# Mutations in a nanobody designed against a bacterial PqqD family protein

Target, a bacterial PqqD family protein: MNASTGQLDIKFEKNPSVVTRKVAGETILVPITKSIGNEPCLYTLDDTATFLWERLDGQRTGRDLVNELALSYEVGQEQAVTDVQAFLEQLKSVELVRSL

Starting nanobody (VHH): QVQLQESGGGLVQAGGSLRLSCAASGRTSGINVMAWFRQTPGKEREFVAAITLGGGIKLYADSVKGRLTISRGNAKNTVSLQMNVLKPDDTAVYYCAANNGVNFRGYEYWGQGTQVTVSS

Backbone model:
Amino acid sequence: MNASTGQLDIKFEKNPSVVTRKVAGETILVPITKSIGNEPCLYTLDDTATFLWERLDGQRTGRDLVNELALSYEVGQEQAVTDVQAFLEQLKSVELVRSL
Amino acid sequence: QVQLQESGGGLVQAGGSLRLSCAASGRTSGINVMAWFRQTPGKEREFVAAITLGGGIKLYADSVKGRLTISRGNAKNTVSLQMNVLKPDDTAVYYCAANNGVNFRGYEYWGQGTQVTVSS
């Protein structure tokens, strides 16, 4: 388990086997293969997590995500780093995102 | 070294609502995920919902989506489960669970459970 600043220099993308839906103002992620979470479960993202999810394009690094979050929200740089690292670690642990 | 205390269970008529709460105490500094499970007698424990305490991600079993909502509570390391439009099939002992990792599986800490009974 590596919670390191190394994530900030790595590019990330959405796992292509995840379907994104917007329902009642919430972003819902539905994995469509059993290799991503083996149970019939749904993930929902809050506003900040949705902002980051929408920017997982295989071209942005963790640092790019930090900078964009800090610019778009009233959050300091250190808090943005913390939020992005937690987001990436959590989604990677359930295979909703992939590092490149 | 982590204690989980559930509250808010009880008897409610079908169509009604309840709000369960769970608070973690003790050595909580590493708790990252909290969850609700439920169990009826003679059946295996069933996952209901989980939430990351720092990352804004919620996970729901398909069977409860839209009726049950997990949220962070006002106090640190507290979560709640809002249960709406309750059905007799929701009758169960509801358990709070927690773990130190980012994994939504394999929970290290468990509460003693709170009974929810939904009458028709």

Residues are numbered sequentially along each chain, not by an antibody scheme. The site comprises a target strand, Cys41 to Leu45, its flanking loops, and a helix bearing Gln90, Leu91, Ser93 and Val94. Binder residues Gly56, Lys58, Tyr60 and Asp62 run alongside the strand, forming backbone hydrogen bonds with target Asp46, Thr44, Leu42 and Pro40, respectively, while CDR3 meets the helix.

All structures and effects on binding are computed predictions, presumably reasonable but not measured. Each variant is compared with its parent, the best design up to that point.

## Ile57 to Gln

With Ile57 to Gln in CDR2, predicted binding worsens. The isoleucine lies against target Leu45, Gln90 and Leu91, bridging strand and helix, whereas the glutamine variant cannot be placed reliably. A polar amide probably suits the two leucines less well than a hydrocarbon side chain does.

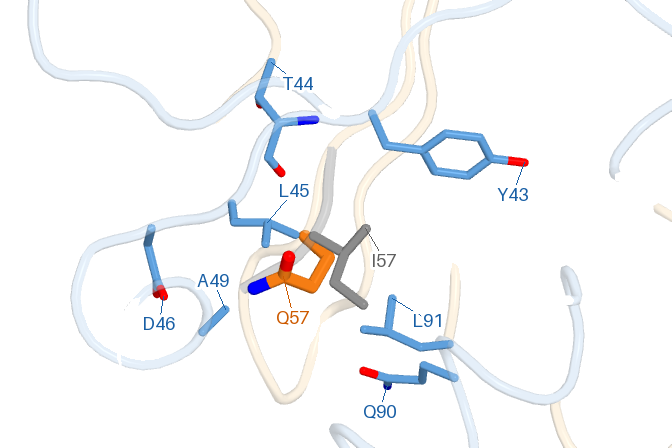
Ile57 to Gln laid onto the parent's pose, with the old side chain gray, the new one orange and target residues, including Leu45, Gln90 and Leu91, blue. Here and below, any dashes link polar atoms that lie close in one sampled model; the text goes by what most predictions agree on, which may be fewer bonds.

## Val102 to His

The computed affinity for Val102 to His in CDR3 is an improvement over the parent. Valine touches target Gln90 and hydrogen-bonds through its backbone to Ser93. Histidine spans target Ala86, Glu89 and Gln90, with a backbone bond to Gln90.

Elsewhere, binder Phe47 reaches target Glu39, and binder Arg105 gains contact with target Ile36 and a hydrogen bond to the Ser93 backbone. The larger, polar ring plausibly covers this partly polar helix face better. His102 is carried forward.

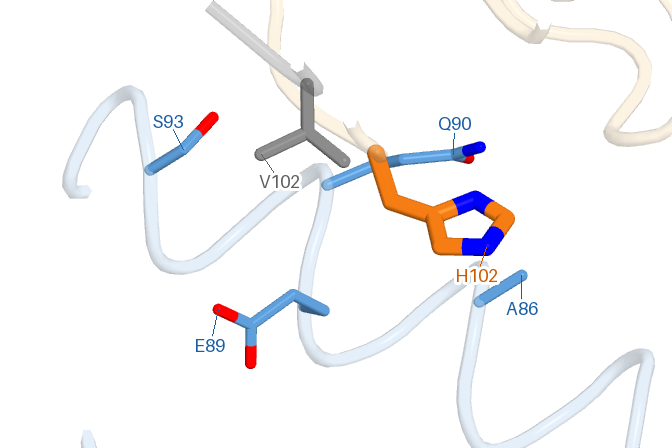
Val102 to His with target Ala86, Glu89, Gln90 and Ser93.

## Arg105 to Ser

Arg105 to Ser in CDR3 yields a binder predicted to be far looser than the parent. Arginine touches target Ile36 and bonds to the Ser93 backbone, but serine makes no consistent contact, probably because it is too short. Binder His102 also loses target Ala86, and added contacts, such as binder Phe104 with target Tyr43, do not compensate.

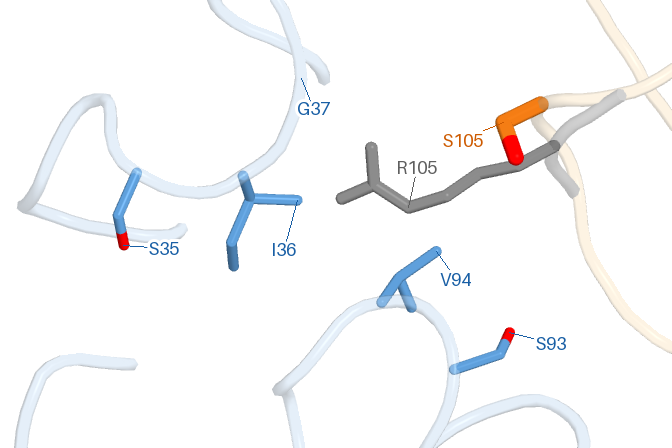
Arg105 to Ser with target Ile36, Ser93 and Val94.

## Gly55 to Gln

The binder with Gly55 to Gln in CDR2 is expected to bind far less avidly than the parent. Glycine only grazes target Asp46, Ala49 and Gln90. Glutamine reaches target Ala86, which binder His102 no longer touches. Binder Arg105 loses target Ile36, and binder Glu46 comes near the like charge of target Glu39. Accommodating a side chain here appears to disturb the wider interface.

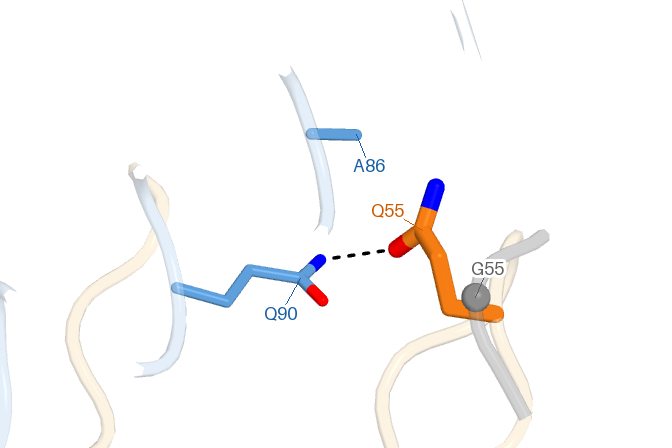
Gly55 to Gln with target Ala86 and Gln90.

## Asn103 to Trp

The prediction for Asn103 to Trp in CDR3 reads as a probable loss in affinity. Asparagine rests against target Ser93. With tryptophan, the nanobody adopts a different pose, in which the new residue hydrogen-bonds to target Gln7 and touches Phe12, Gln85 and Leu88. These contacts belong to another arrangement, so they cannot be counted as additions to the parent's interface.

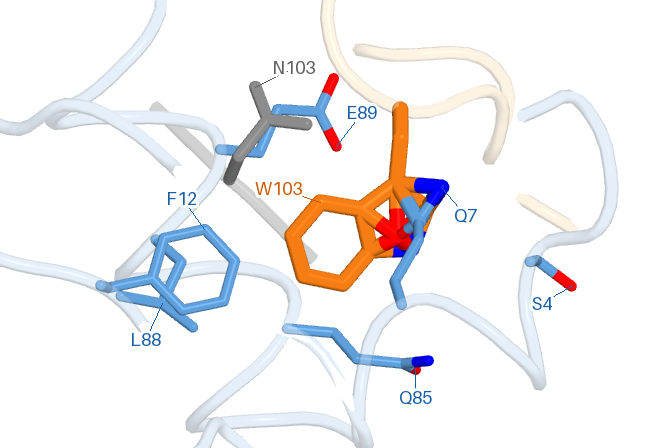
Asn103 to Trp, with the parent laid onto the new pose, beside target Gln7, Phe12, Gln85 and Leu88.

## Leu59 to Tyr

With Leu59 to Tyr in CDR2, modelled binding worsens sharply. Leucine sits against Cys41 and Tyr43 on the target strand, while the tyrosine variant has no dependable placement. A broad, rigid ring may not fit where the two backbones must stay close.

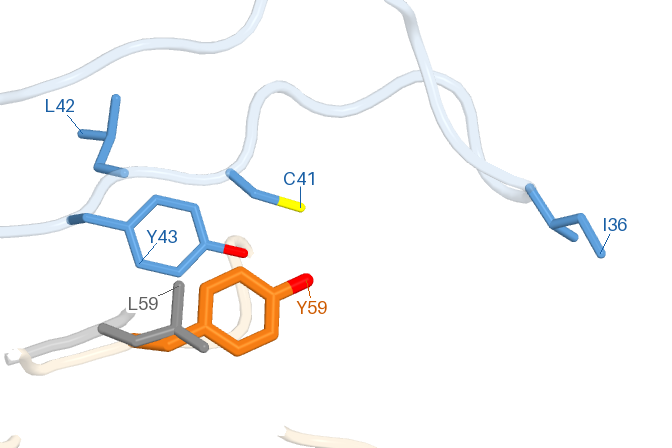
Leu59 to Tyr with target Ile36, Cys41, Leu42 and Tyr43.

## Asn103 to Tyr

The computed affinity for Asn103 to Tyr declines from that of the parent. Tyrosine keeps the asparagine's contact with target Ser93, but the pose shifts, separating binder Phe104 from target Val94 and binder Phe47 from target Glu39. Both aromatic replacements move the binder, which suggests that bulk is poorly accommodated here.

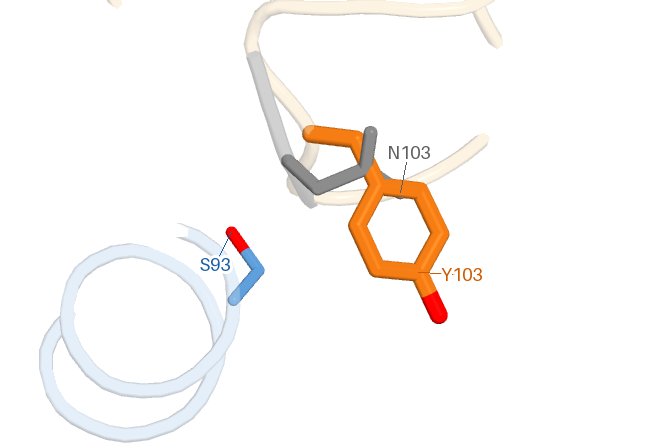
Asn103 to Tyr with target Ser93.

## Lys58 to Thr

Lys58 to Thr in CDR2 gives predicted binding on par with the parent. Both residues form a backbone hydrogen bond with target Thr44, which does not require the lysine's length or charge. Binder Phe104 gains target Gln90 and binder Arg105 loses target Ile36, among other shifts with no evident net effect. Lys58 is retained.

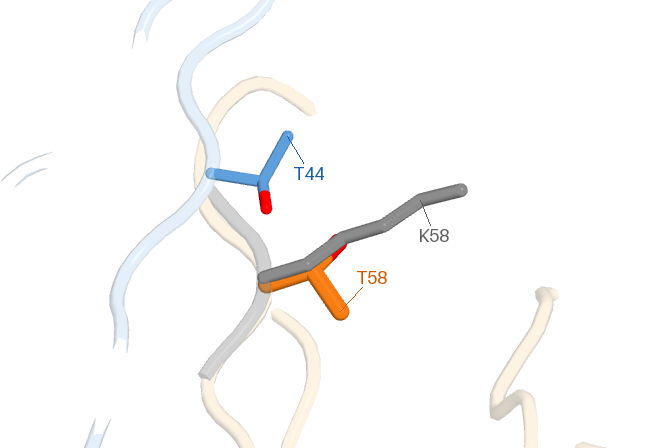
Lys58 to Thr with target Thr44.

## Gly55 to Ala

The binder with Gly55 to Ala is expected to bind much less avidly than the parent. Although glycine only brushes target Asp46, Ala49 and Gln90, adding a methyl group leaves the complex without a well-defined arrangement. Together with the glutamine result, this suggests either very little room or a backbone conformation that favors glycine.

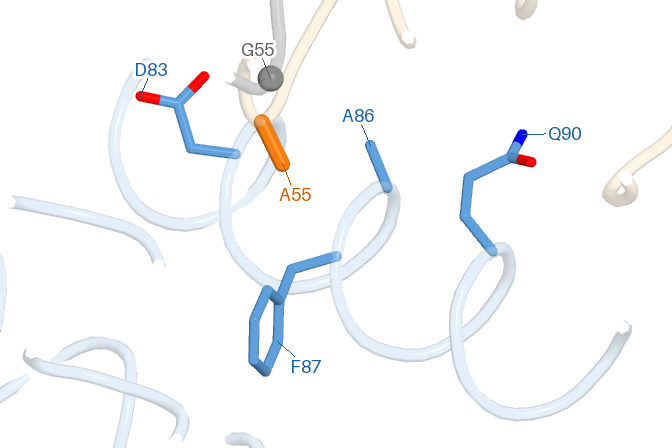
Gly55 to Ala with target Asp83, Ala86, Phe87 and Gln90.

## Arg105 to His

For Arg105 to His, the prediction is a probable loss in affinity. Histidine preserves the contact with target Ile36 but not the hydrogen bond to the Ser93 backbone, and binder Phe47 loses target Glu39. The penalty is smaller than with serine, consistent with histidine supplying part of the arginine's reach.

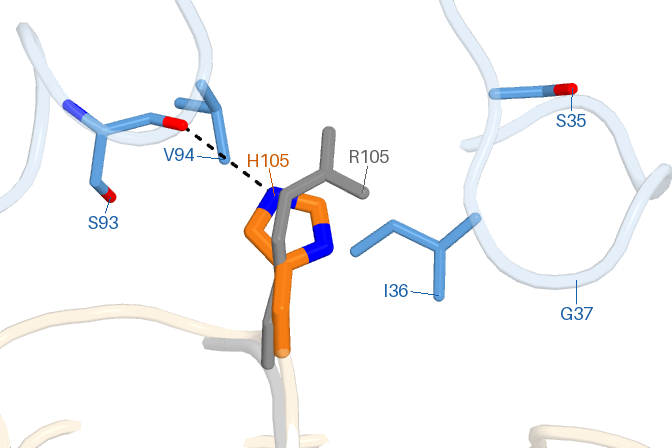
Arg105 to His with target Ile36, Ser93 and Val94.

## Gly56 to Ser

With Gly56 to Ser in CDR2, predicted binding improves. Serine keeps the glycine's backbone bond with target Asp46, and binder Arg105 loses target Ile36, so the contacts do not explain the gain. One possibility is that the less flexible serine steadies the paired backbone. Ser56 is carried forward with His102.

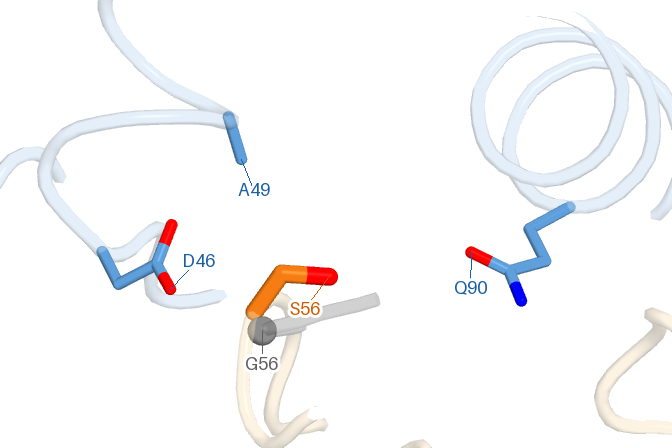
Gly56 to Ser with target Asp46, Ala49 and Gln90.

## Leu59 to Lys

Leu59 to Lys yields a binder predicted to be tighter than the parent. Like leucine, lysine lies against target Cys41 and Tyr43. Binder Tyr60 gains contact with target Leu42 and Thr44, and binder Asp62 with target Cys41, while binder Asn103 leaves target Ser93.

The slender, flexible chain of lysine may provide a nonpolar surface while letting the strands settle together, as a tyrosine ring might not. Lys59 joins Ser56 and His102 in the parent.

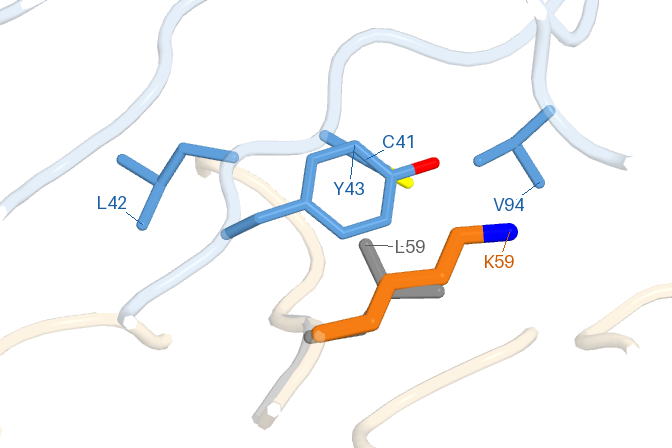
Leu59 to Lys with target Cys41, Leu42, Tyr43 and Val94.

## Gly54 to Asn

The binder with Gly54 to Asn in CDR2 is expected to bind about as avidly as the parent. Neither residue makes lasting contact with the target, which may explain why this glycine is more replaceable than its neighbor Gly55. The mutation is not kept.

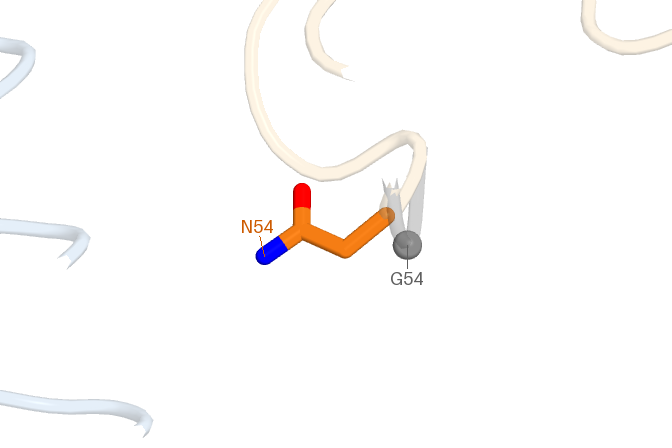
Gly54 to Asn, with no target residue close enough to be drawn.

## Leu53 to Trp

The prediction for Leu53 to Trp in CDR2 suggests no real difference in affinity. Neither side chain consistently engages the target, so the added aromatic surface appears to go unused. Leu53 is retained.

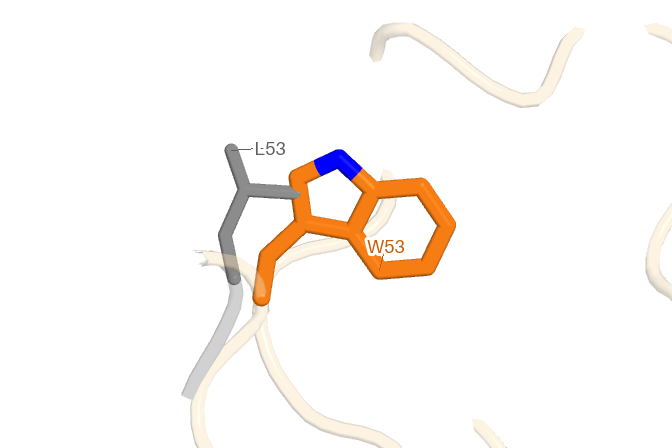
Leu53 to Trp, with no target residue near enough to appear.

## Arg105 to Phe

With Arg105 to Phe, modelled binding holds steady. Phenylalanine replaces the hydrogen bond to the target Ser93 backbone with packing against that residue. Binder Phe47 loses target Cys41, and a salt bridge present in the parent between binder Lys65 and target Glu26 disappears.

Reaching Ser93, which neither serine nor histidine achieves, may matter more than charge, although those variants come from an earlier parent. Arg105 is retained.

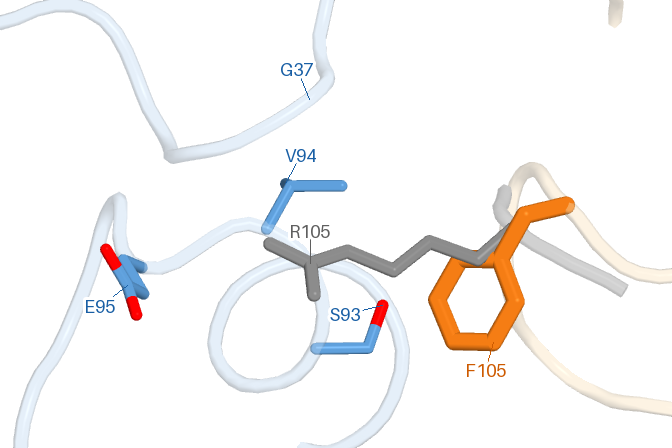
Arg105 to Phe with target Gly37, Ser93, Val94 and Glu95.

## Lys58 to His

The computed affinity for Lys58 to His falls below that of the parent. The backbone bond with target Thr44 persists, but binder Tyr60 no longer touches that residue. Since threonine is tolerated in an earlier parent, the cause may be the ring disturbing Tyr60 rather than the loss of charge.

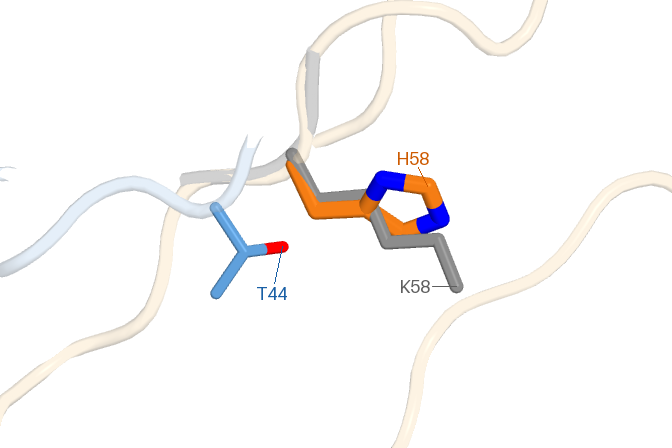
Lys58 to His with target Thr44.

## Ser56 to Thr

Ser56 to Thr gives predicted binding on par with the parent. Threonine keeps the backbone bond with target Asp46 and also leans against that residue, without evident benefit. Either small hydroxyl residue seems to serve, and Ser56 is retained.

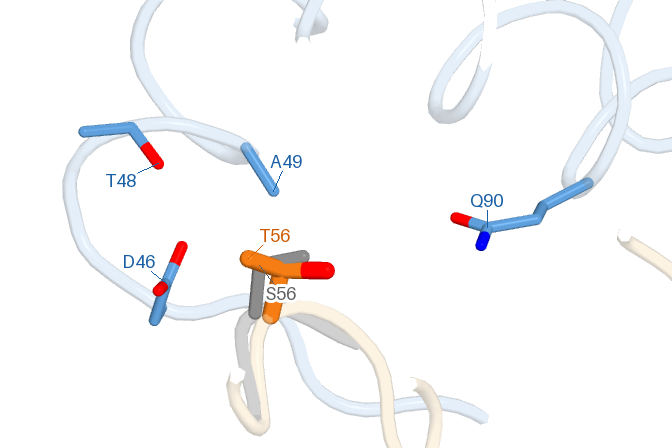
Ser56 to Thr with target Asp46, Thr48, Ala49 and Gln90.

## Gly56 to Ser, Leu59 to Lys and Val102 to His combined

Best design overall: QVQLQESGGGLVQAGGSLRLSCAASGRTSGINVMAWFRQTPGKEREFVAAITLGGSIKKYADSVKGRLTISRGNAKNTVSLQMNVLKPDDTAVYYCAANNGHNFRGYEYWGQGTQVTVSS

With these three mutations, the nanobody is predicted to bind far better than the starting design, and its interface is modelled with confidence.

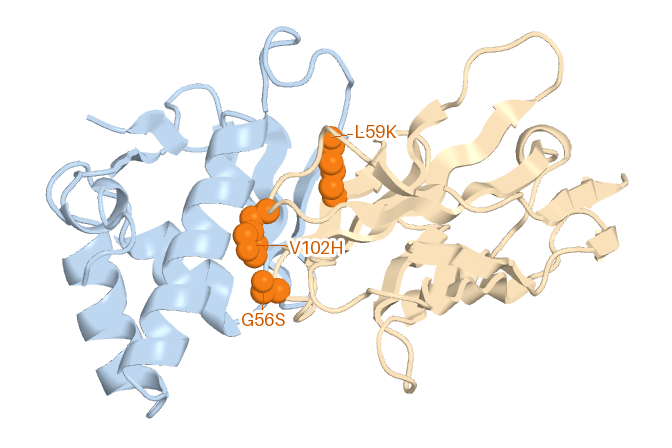
The final complex, with the target pale blue, the binder pale orange and the side chains that differ from the start as orange spheres.

## What this target wants from a binder

The predictions favor backbone pairing of binder positions 56, 58, 60 and 62 with the target segment from Pro40 to Asp46. Along this stretch they prefer glycine at 55, serine or threonine at 56, and nonpolar isoleucine at 57 against target Leu45 and Leu91. Lysine or threonine suits 58, and flexible lysine suits 59, over target Cys41 and Tyr43.

At the helix, they favor histidine at binder position 102 across target Ala86, Glu89 and Gln90, and the compact asparagine at 103, with binder Phe104 resting on target Val94. Position 105 does best with a side chain that reaches target Ser93, such as arginine or phenylalanine.

Binder positions 53 and 54 tolerate the mutations tried but gain nothing from them. The predictions argue against a side chain at 55, a polar amide at 57, histidine at 58, tyrosine at 59, large aromatics at 103, and serine or histidine at 105.